Biochemist: The target is an Fe-S protein from Pseudacidovorax.

Its sequence is: MSGPDVDTPQRPLAARAALMREAVRQGLEPVPSPCVNVCRMSATSGLCEGCFRTIEEIRLWSRSTDTARLAVWDQVLARSAPPVG

The starting minibinder is: SLPSGRISRREARRLIRREERILERLMREALSRAAERKRRFGEGAAREAEERLERAKDSIRREASGLINFLRLQGFPDLAQEFSDEVAIILAQ

Structural biologist: Every structure and every verdict on binding here is computed, not measured.

Biochemist: Would the Pro3Leu/Val87Ala/Ala88Met variant be preferred over the starting design for engaging the target?

Structural biologist: No, the starting design is predicted to bind better and remains the current lead. In binder helix 3, Ala88 only grazes target Cys39, Ile55 and Ile58, whereas methionine presses against Val38 and Ile58. Binder position 87 still meets target Val38, loop position 3 makes no lasting contact, and binder Ser65 gains a hydrogen bond to target Asn37. These contacts don't explain the loss.

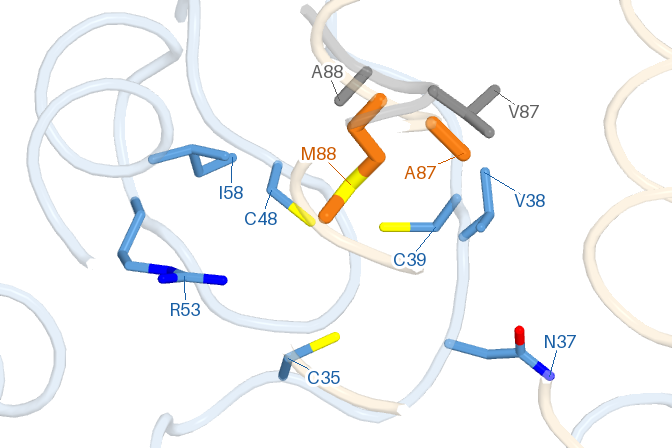
Ala88Met and Val87Ala, with old side chains gray, new ones orange, and target residues including Val38, Cys39 and Ile58 blue. Throughout, dashed lines are the polar contacts of just the one model drawn; the text goes by what most predictions agree on, which may be fewer bonds.

Biochemist: Is the binder worse than the current lead after Asp58Glu/Asp85Glu/Ala92Leu?

Structural biologist: Yes, it is predicted to bind far worse, with no reliable placement on the target. In the lead, binder Asp58 and Asp85 form salt bridges with target Arg40 and Arg53, and binder Ala92 rests on target Ile55. The edits preserve charge but lengthen each side chain, so a poorer fit is plausible, though none can be singled out.

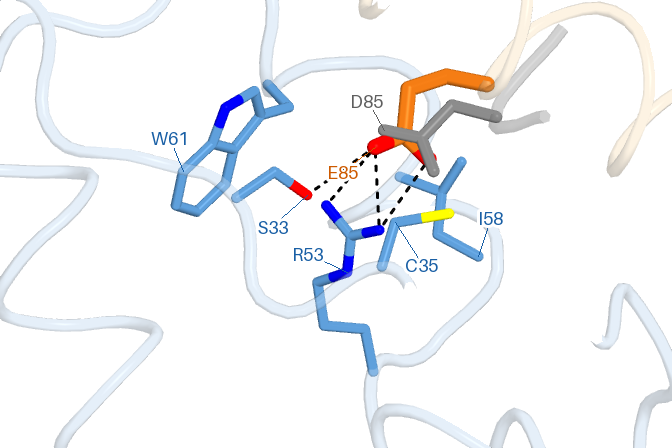
Asp85Glu with target Arg53, Ile58 and Trp61.

Biochemist: Would Asn69Asp count as an affinity-maturing edit?

Structural biologist: No, predicted affinity stays flat. Neither the amide nor the acid at this helix 2 position holds a steady contact with the target, so the lead keeps asparagine.

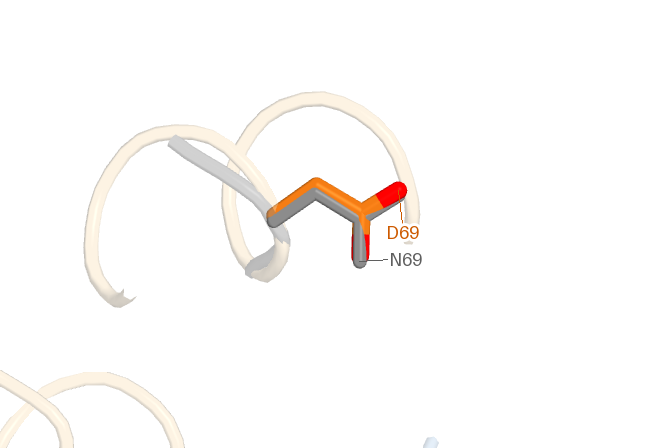
Asn69Asp, with no target residue close enough to draw.

Biochemist: How would Ser84Ala change engagement with the target?

Structural biologist: It strengthens predicted engagement, and this variant becomes the current lead. Ser84, in binder helix 3, hydrogen-bonds to the backbone of target Asn37 and Val38, while alanine packs against the same residues. A hydroxyl must shed water to enter an interface, and its hydrogen bonds here may not repay that cost.

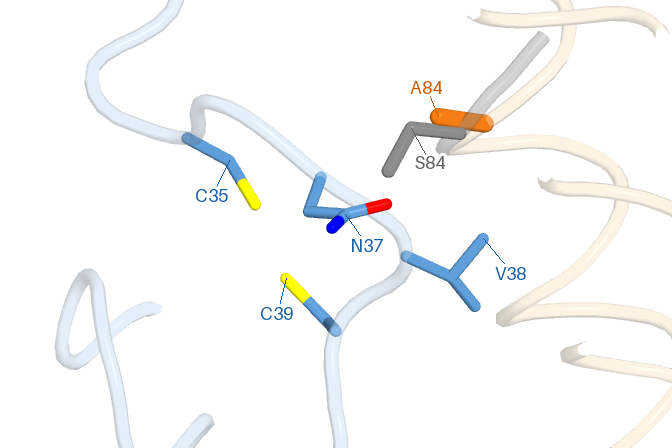
Ser84Ala with target Cys35, Asn37, Val38 and Cys39.

Biochemist: Is Ser59Ala something I'd regret ordering, binding-wise?

Structural biologist: Not really; modelled binding is about the same, and the lead stands. This also removes a hydroxyl, but at a helix 2 position where neither residue consistently touches the target.

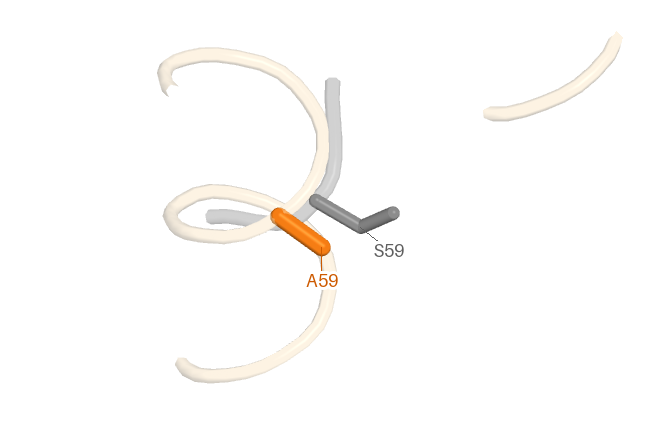
Ser59Ala, with no target residue in drawing range.

Biochemist: Would Val87Ala alone be preferred over the current lead?

Structural biologist: No, neither is predicted to bind better, so valine stays. Alanine still reaches target Val38, and binder Gln81 picks up a hydrogen bond to the backbone of target Ser33. Valine's extra methyl groups seem dispensable. That shifts suspicion in the first variant toward Ala88Met, its other interface edit, without proving the case.

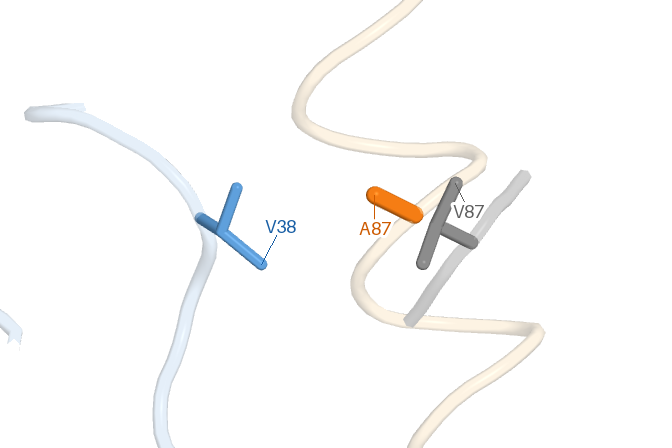
Val87Ala beside target Val38.

Biochemist: Does Ser4Arg make it a worse binder?

Structural biologist: No, it is expected to bind about the same, and the edit is not kept. In this loop near the binder's N terminus, neither serine nor the long, positive arginine finds a stable partner on the target.

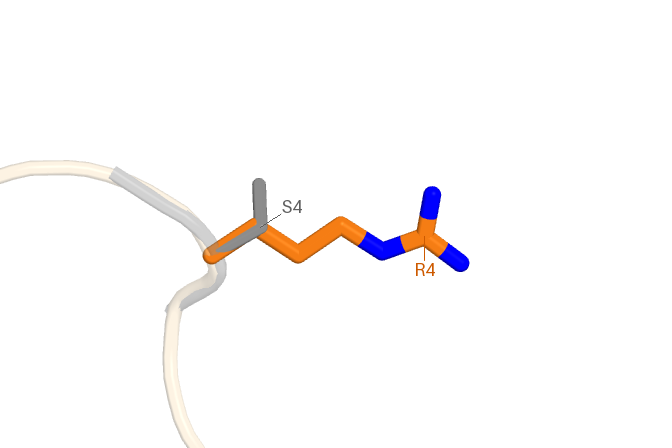
Ser4Arg, with no target residue near enough to show.

Biochemist: Would Arg61Ser/Arg72Glu/Asp85Glu/Val87Gln mature affinity?

Structural biologist: No, it sharply erodes predicted affinity and leaves no credible bound arrangement. All the original residues touch the target. Binder Arg61 lies against target Arg40 despite their like charges, and binder Arg72 hydrogen-bonds to the backbone of target Val36. Binder Asp85 pairs with target Arg53, and binder Val87 meets target Val38. Asp85Glu appears in a large loss again, but still in company.

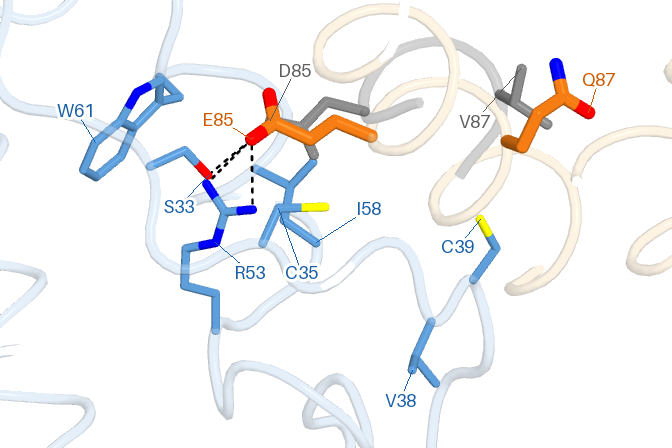
Asp85Glu and Val87Gln with target Val38, Arg53 and Ile58.

Biochemist: What would Asp85Gly do to engagement?

Structural biologist: It greatly weakens modelled engagement, and the binder has no dependable position on the target. Glycine has no side chain to replace aspartate's salt bridge with target Arg53 or its packing against Ile58, and it may also loosen binder helix 3. Here the loss can be pinned on position 85.

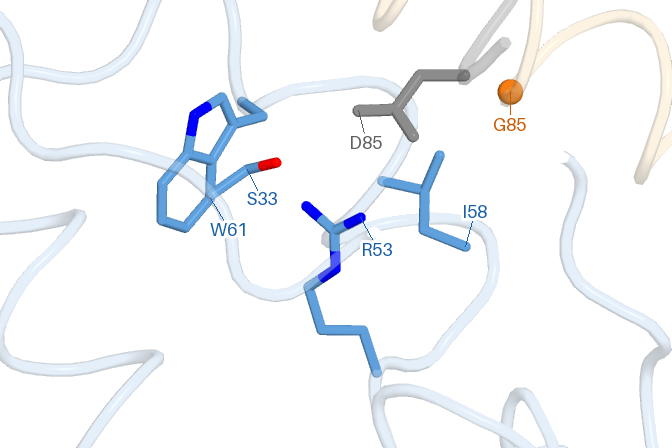
Asp85Gly with target Ser33, Arg53, Ile58 and Trp61.

Biochemist: Would I regret ordering Leu91Tyr?

Structural biologist: Probably; predicted binding gets far worse. Leu91, in binder helix 3, only brushes target Val38. Tyrosine makes no persistent contact, while binder Arg61 now leans on that valine. A bulky aromatic ring may be hard to accommodate, but the contacts don't account for so large a drop.

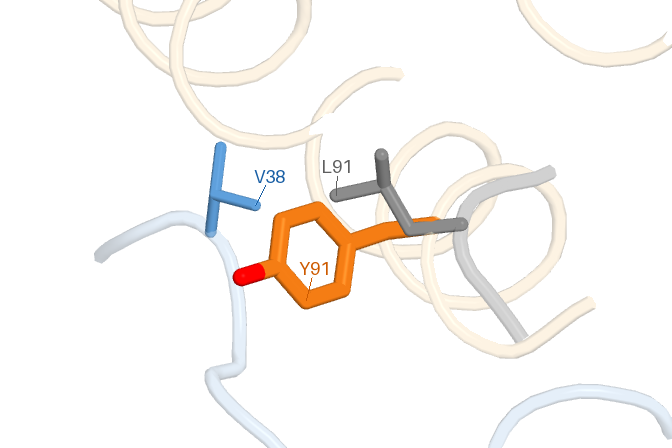
Leu91Tyr near target Val38.

Biochemist: Would Arg61Leu/Ile68Ser/Ala88Leu/Ile89Val be preferred over the current lead?

Structural biologist: No, the lead is predicted to bind far better, and the variant cannot be placed with confidence. In the lead's helix 2, Arg61 meets target Arg40, and Ile68 skims target Asn37 and Val38. In its helix 3, Ala88 sits on target Cys39, and Ile89 on target Ile58 and Arg59. Leucine could crowd position 88 while the shorter residues lose packing, but these effects can't be separated.

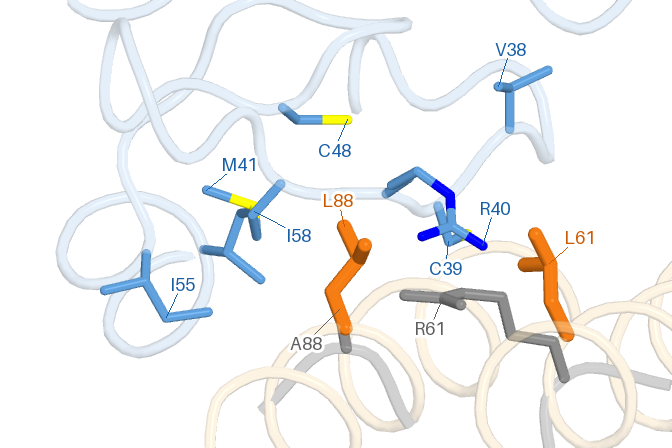
Ala88Leu and Arg61Leu with target Val38, Cys39, Arg40 and Ile58.

Biochemist: Is the binder worse after Ser32Arg/Ile68Val/Gln81Asp?

Structural biologist: No, it is predicted to bind better and becomes the current lead. Binder Val68 settles against target Asn37, which isoleucine scarcely touches. Binder Asp81 gives up glutamine's hydrogen bond to target Ser33 but packs against both Ser33 and Cys35. Position 32, in binder helix 1, stays out of contact. Elsewhere, binder Ser65 and Asn69 gain hydrogen bonds to target Asn37, and binder Arg61 reaches target Val38. The smaller side chains may let this target loop seat more closely, though the credit is shared.

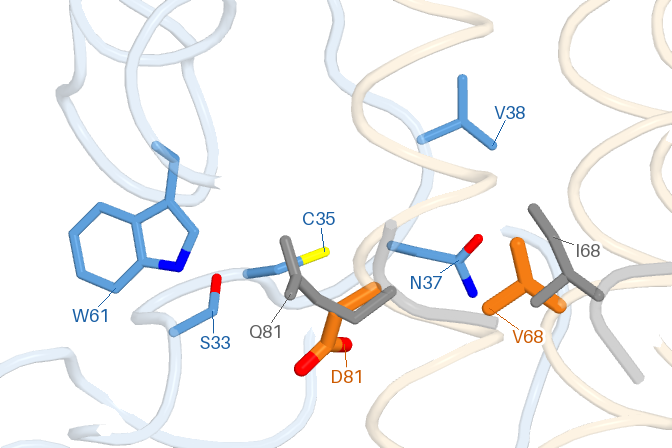
Gln81Asp and Ile68Val with target Ser33, Cys35, Asn37 and Val38.

Biochemist: Would Asn69Arg/Asp85Leu/Ala88Trp be affinity-maturing?

Structural biologist: No, computed affinity falls steeply, and no convincing complex emerges. The edits replace binder Asn69, now hydrogen-bonded to target Asn37, and remove the charge that pairs with target Arg53. They also put tryptophan where a mere methyl group meets target Ile58. Any of these could hurt.

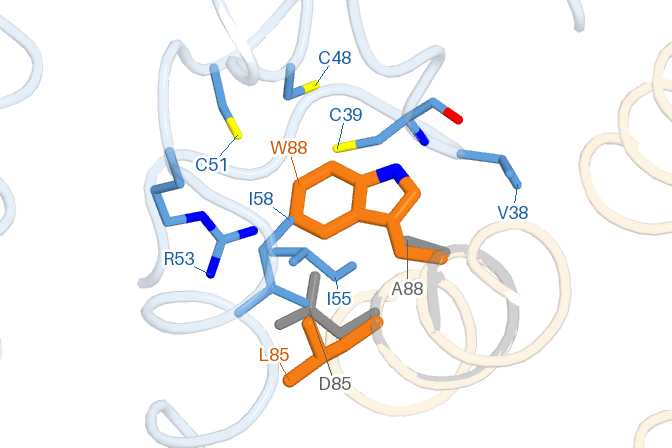
Ala88Trp and Asp85Leu laid onto the earlier design's pose, with target Cys39, Arg53, Ile55 and Ile58.

Biochemist: How would Glu29Arg change engagement?

Structural biologist: It leaves predicted engagement essentially unchanged, so the lead stays. The charge reverses in binder helix 1, where neither side chain has a regular target contact.

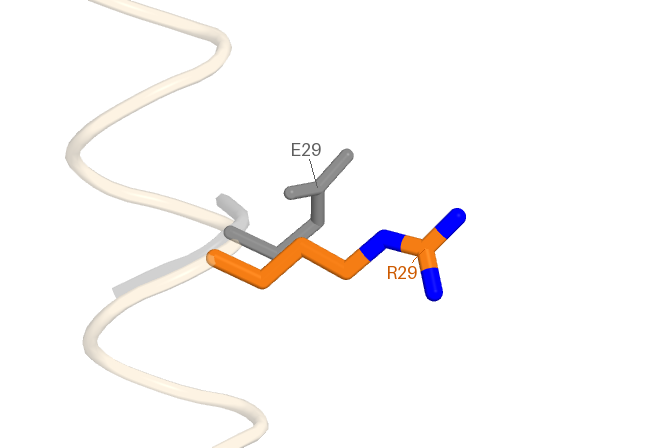
Glu29Arg, with no target residue close enough to appear.

Biochemist: Is Glu29Arg/Arg47Glu/Glu63Arg/Val87Ala an order I'd regret?

Structural biologist: No, it improves predicted binding, and the whole set enters the current lead. Binder positions 29, 47 and 63 have no steady target contact before or after. Target Val38 keeps its contact with binder position 87 and gains binder Ala64, while binder Ala88 loses its packing on target Ile58. Glu29Arg and Val87Ala are each neutral alone, which points to the helix 2 charge swaps or the combination, but the contacts offer no clear mechanism.

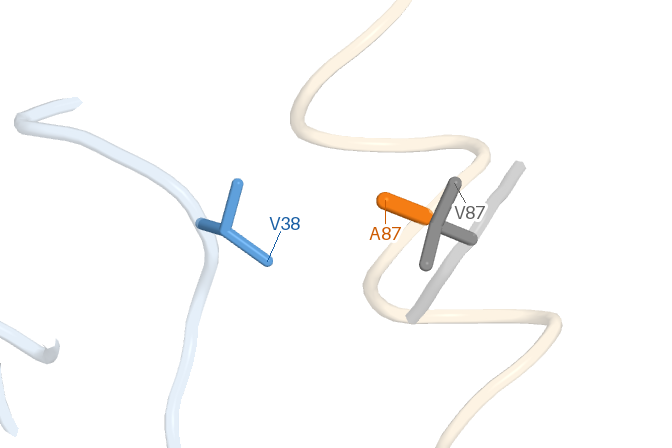
Val87Ala with target Val38.

Biochemist: Would Arg61Ser/Asn69Gln/Ile89Tyr be preferred over that lead?

Structural biologist: No, the lead is expected to bind far better. Binder Arg61 packs against target Val38 and Arg40 and hydrogen-bonds to the Cys39 backbone, whereas serine hardly reaches the target. Binder Gln69 loses asparagine's bond to target Asn37, and binder Tyr89 trades target Ile58 for Ile55 while keeping Arg59. Binder Ala88 gains target Cys39, but binder Ala64, Val68 and Arg72 lose their contacts, suggesting that helix 2 loosens from the target loop.

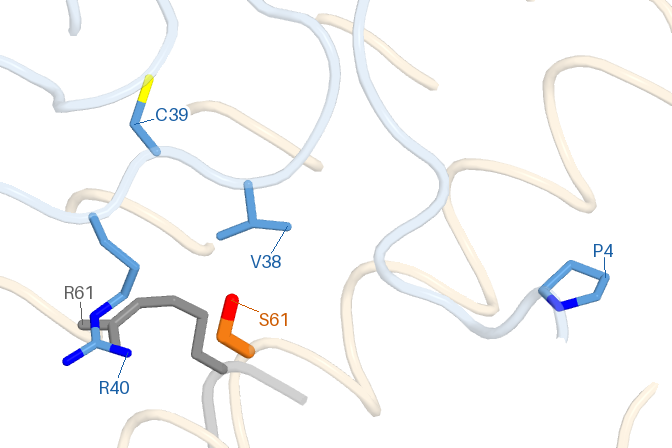
Arg61Ser with target Val38, Cys39 and Arg40.

Biochemist: Is the binder worse after Val68Gly/Asp85Thr/Ala88Pro?

Structural biologist: Yes, predicted binding is far worse, with no trustworthy bound position. Glycine removes the side chain resting on target Asn37, and threonine cannot form the salt bridge to target Arg53. Proline replaces an alanine lightly touching target Val38, Cys39 and Ile55. Glycine and proline also tend to destabilize helices, so the binder's fold may suffer too.

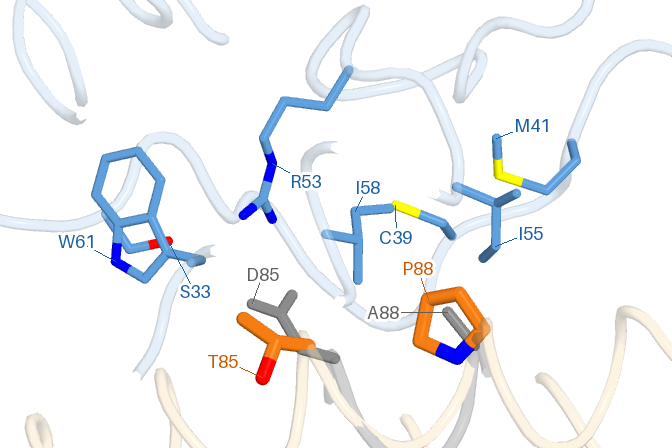
Asp85Thr and Ala88Pro laid onto the earlier design's pose, with target Cys39, Arg53, Ile55 and Ile58.

Biochemist: Which design comes out best overall?

Structural biologist: The one carrying Glu29Arg/Ser32Arg/Arg47Glu/Glu63Arg/Ile68Val/Gln81Asp/Ser84Ala/Val87Ala. It is predicted to bind far better than the start, with a confidently modelled interface.

Its sequence is: SLPSGRISRREARRLIRREERILERLMRRALRRAAERKRRFGEGAAEEAEERLERAKDSIRRRASGLVNFLRLQGFPDLADEFADEAAIILAQ

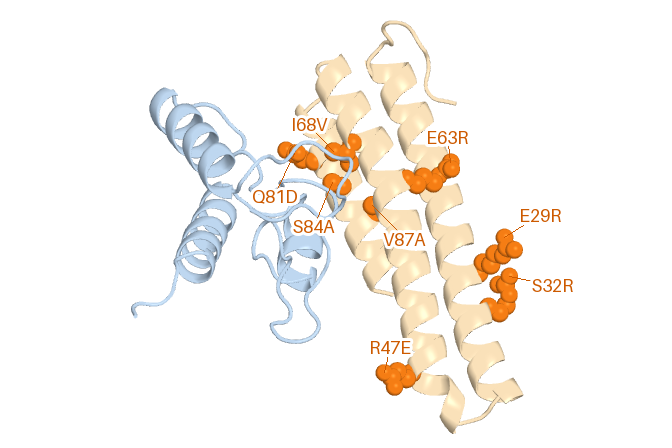
The whole final complex, with the target pale blue, the binder pale orange, and side chains that differ from the start as orange spheres.

Biochemist: So what does this target want from a binder?

Structural biologist: The predictions favor two helices fitted closely around the target's Ser33 to Arg40 loop and its neighboring Ile55 and Ile58 surface. On binder helix 3, the clearest preferences are aspartate at 85, paired with target Arg53, and alanine over serine at 84, against target Val38. Either alanine or valine suits position 87. The best design also places binder Ile89 on target Ile58 and Arg59, binder Ala92 on target Ile55, and binder Asp81 in a salt bridge with target Arg16.

On binder helix 2, they favor hydrogen-bonding side chains mixed with compact nonpolar ones, although that evidence comes from combined edits and modelled contacts. Binder Arg61 and Arg72 reach the target backbone at Cys39 and Val36. Binder Ser65, Val68 and Asn69 surround target Asn37, binder Ala64 meets target Val38, and binder Asp58 pairs with target Arg40.

The predictions argue against replacing binder Asp85 or putting tyrosine at 91. Every variant that enlarges binder Ala88 or replaces Arg61 also fares worse, though always alongside other edits. Single edits away from the interface leave predicted binding about where it is.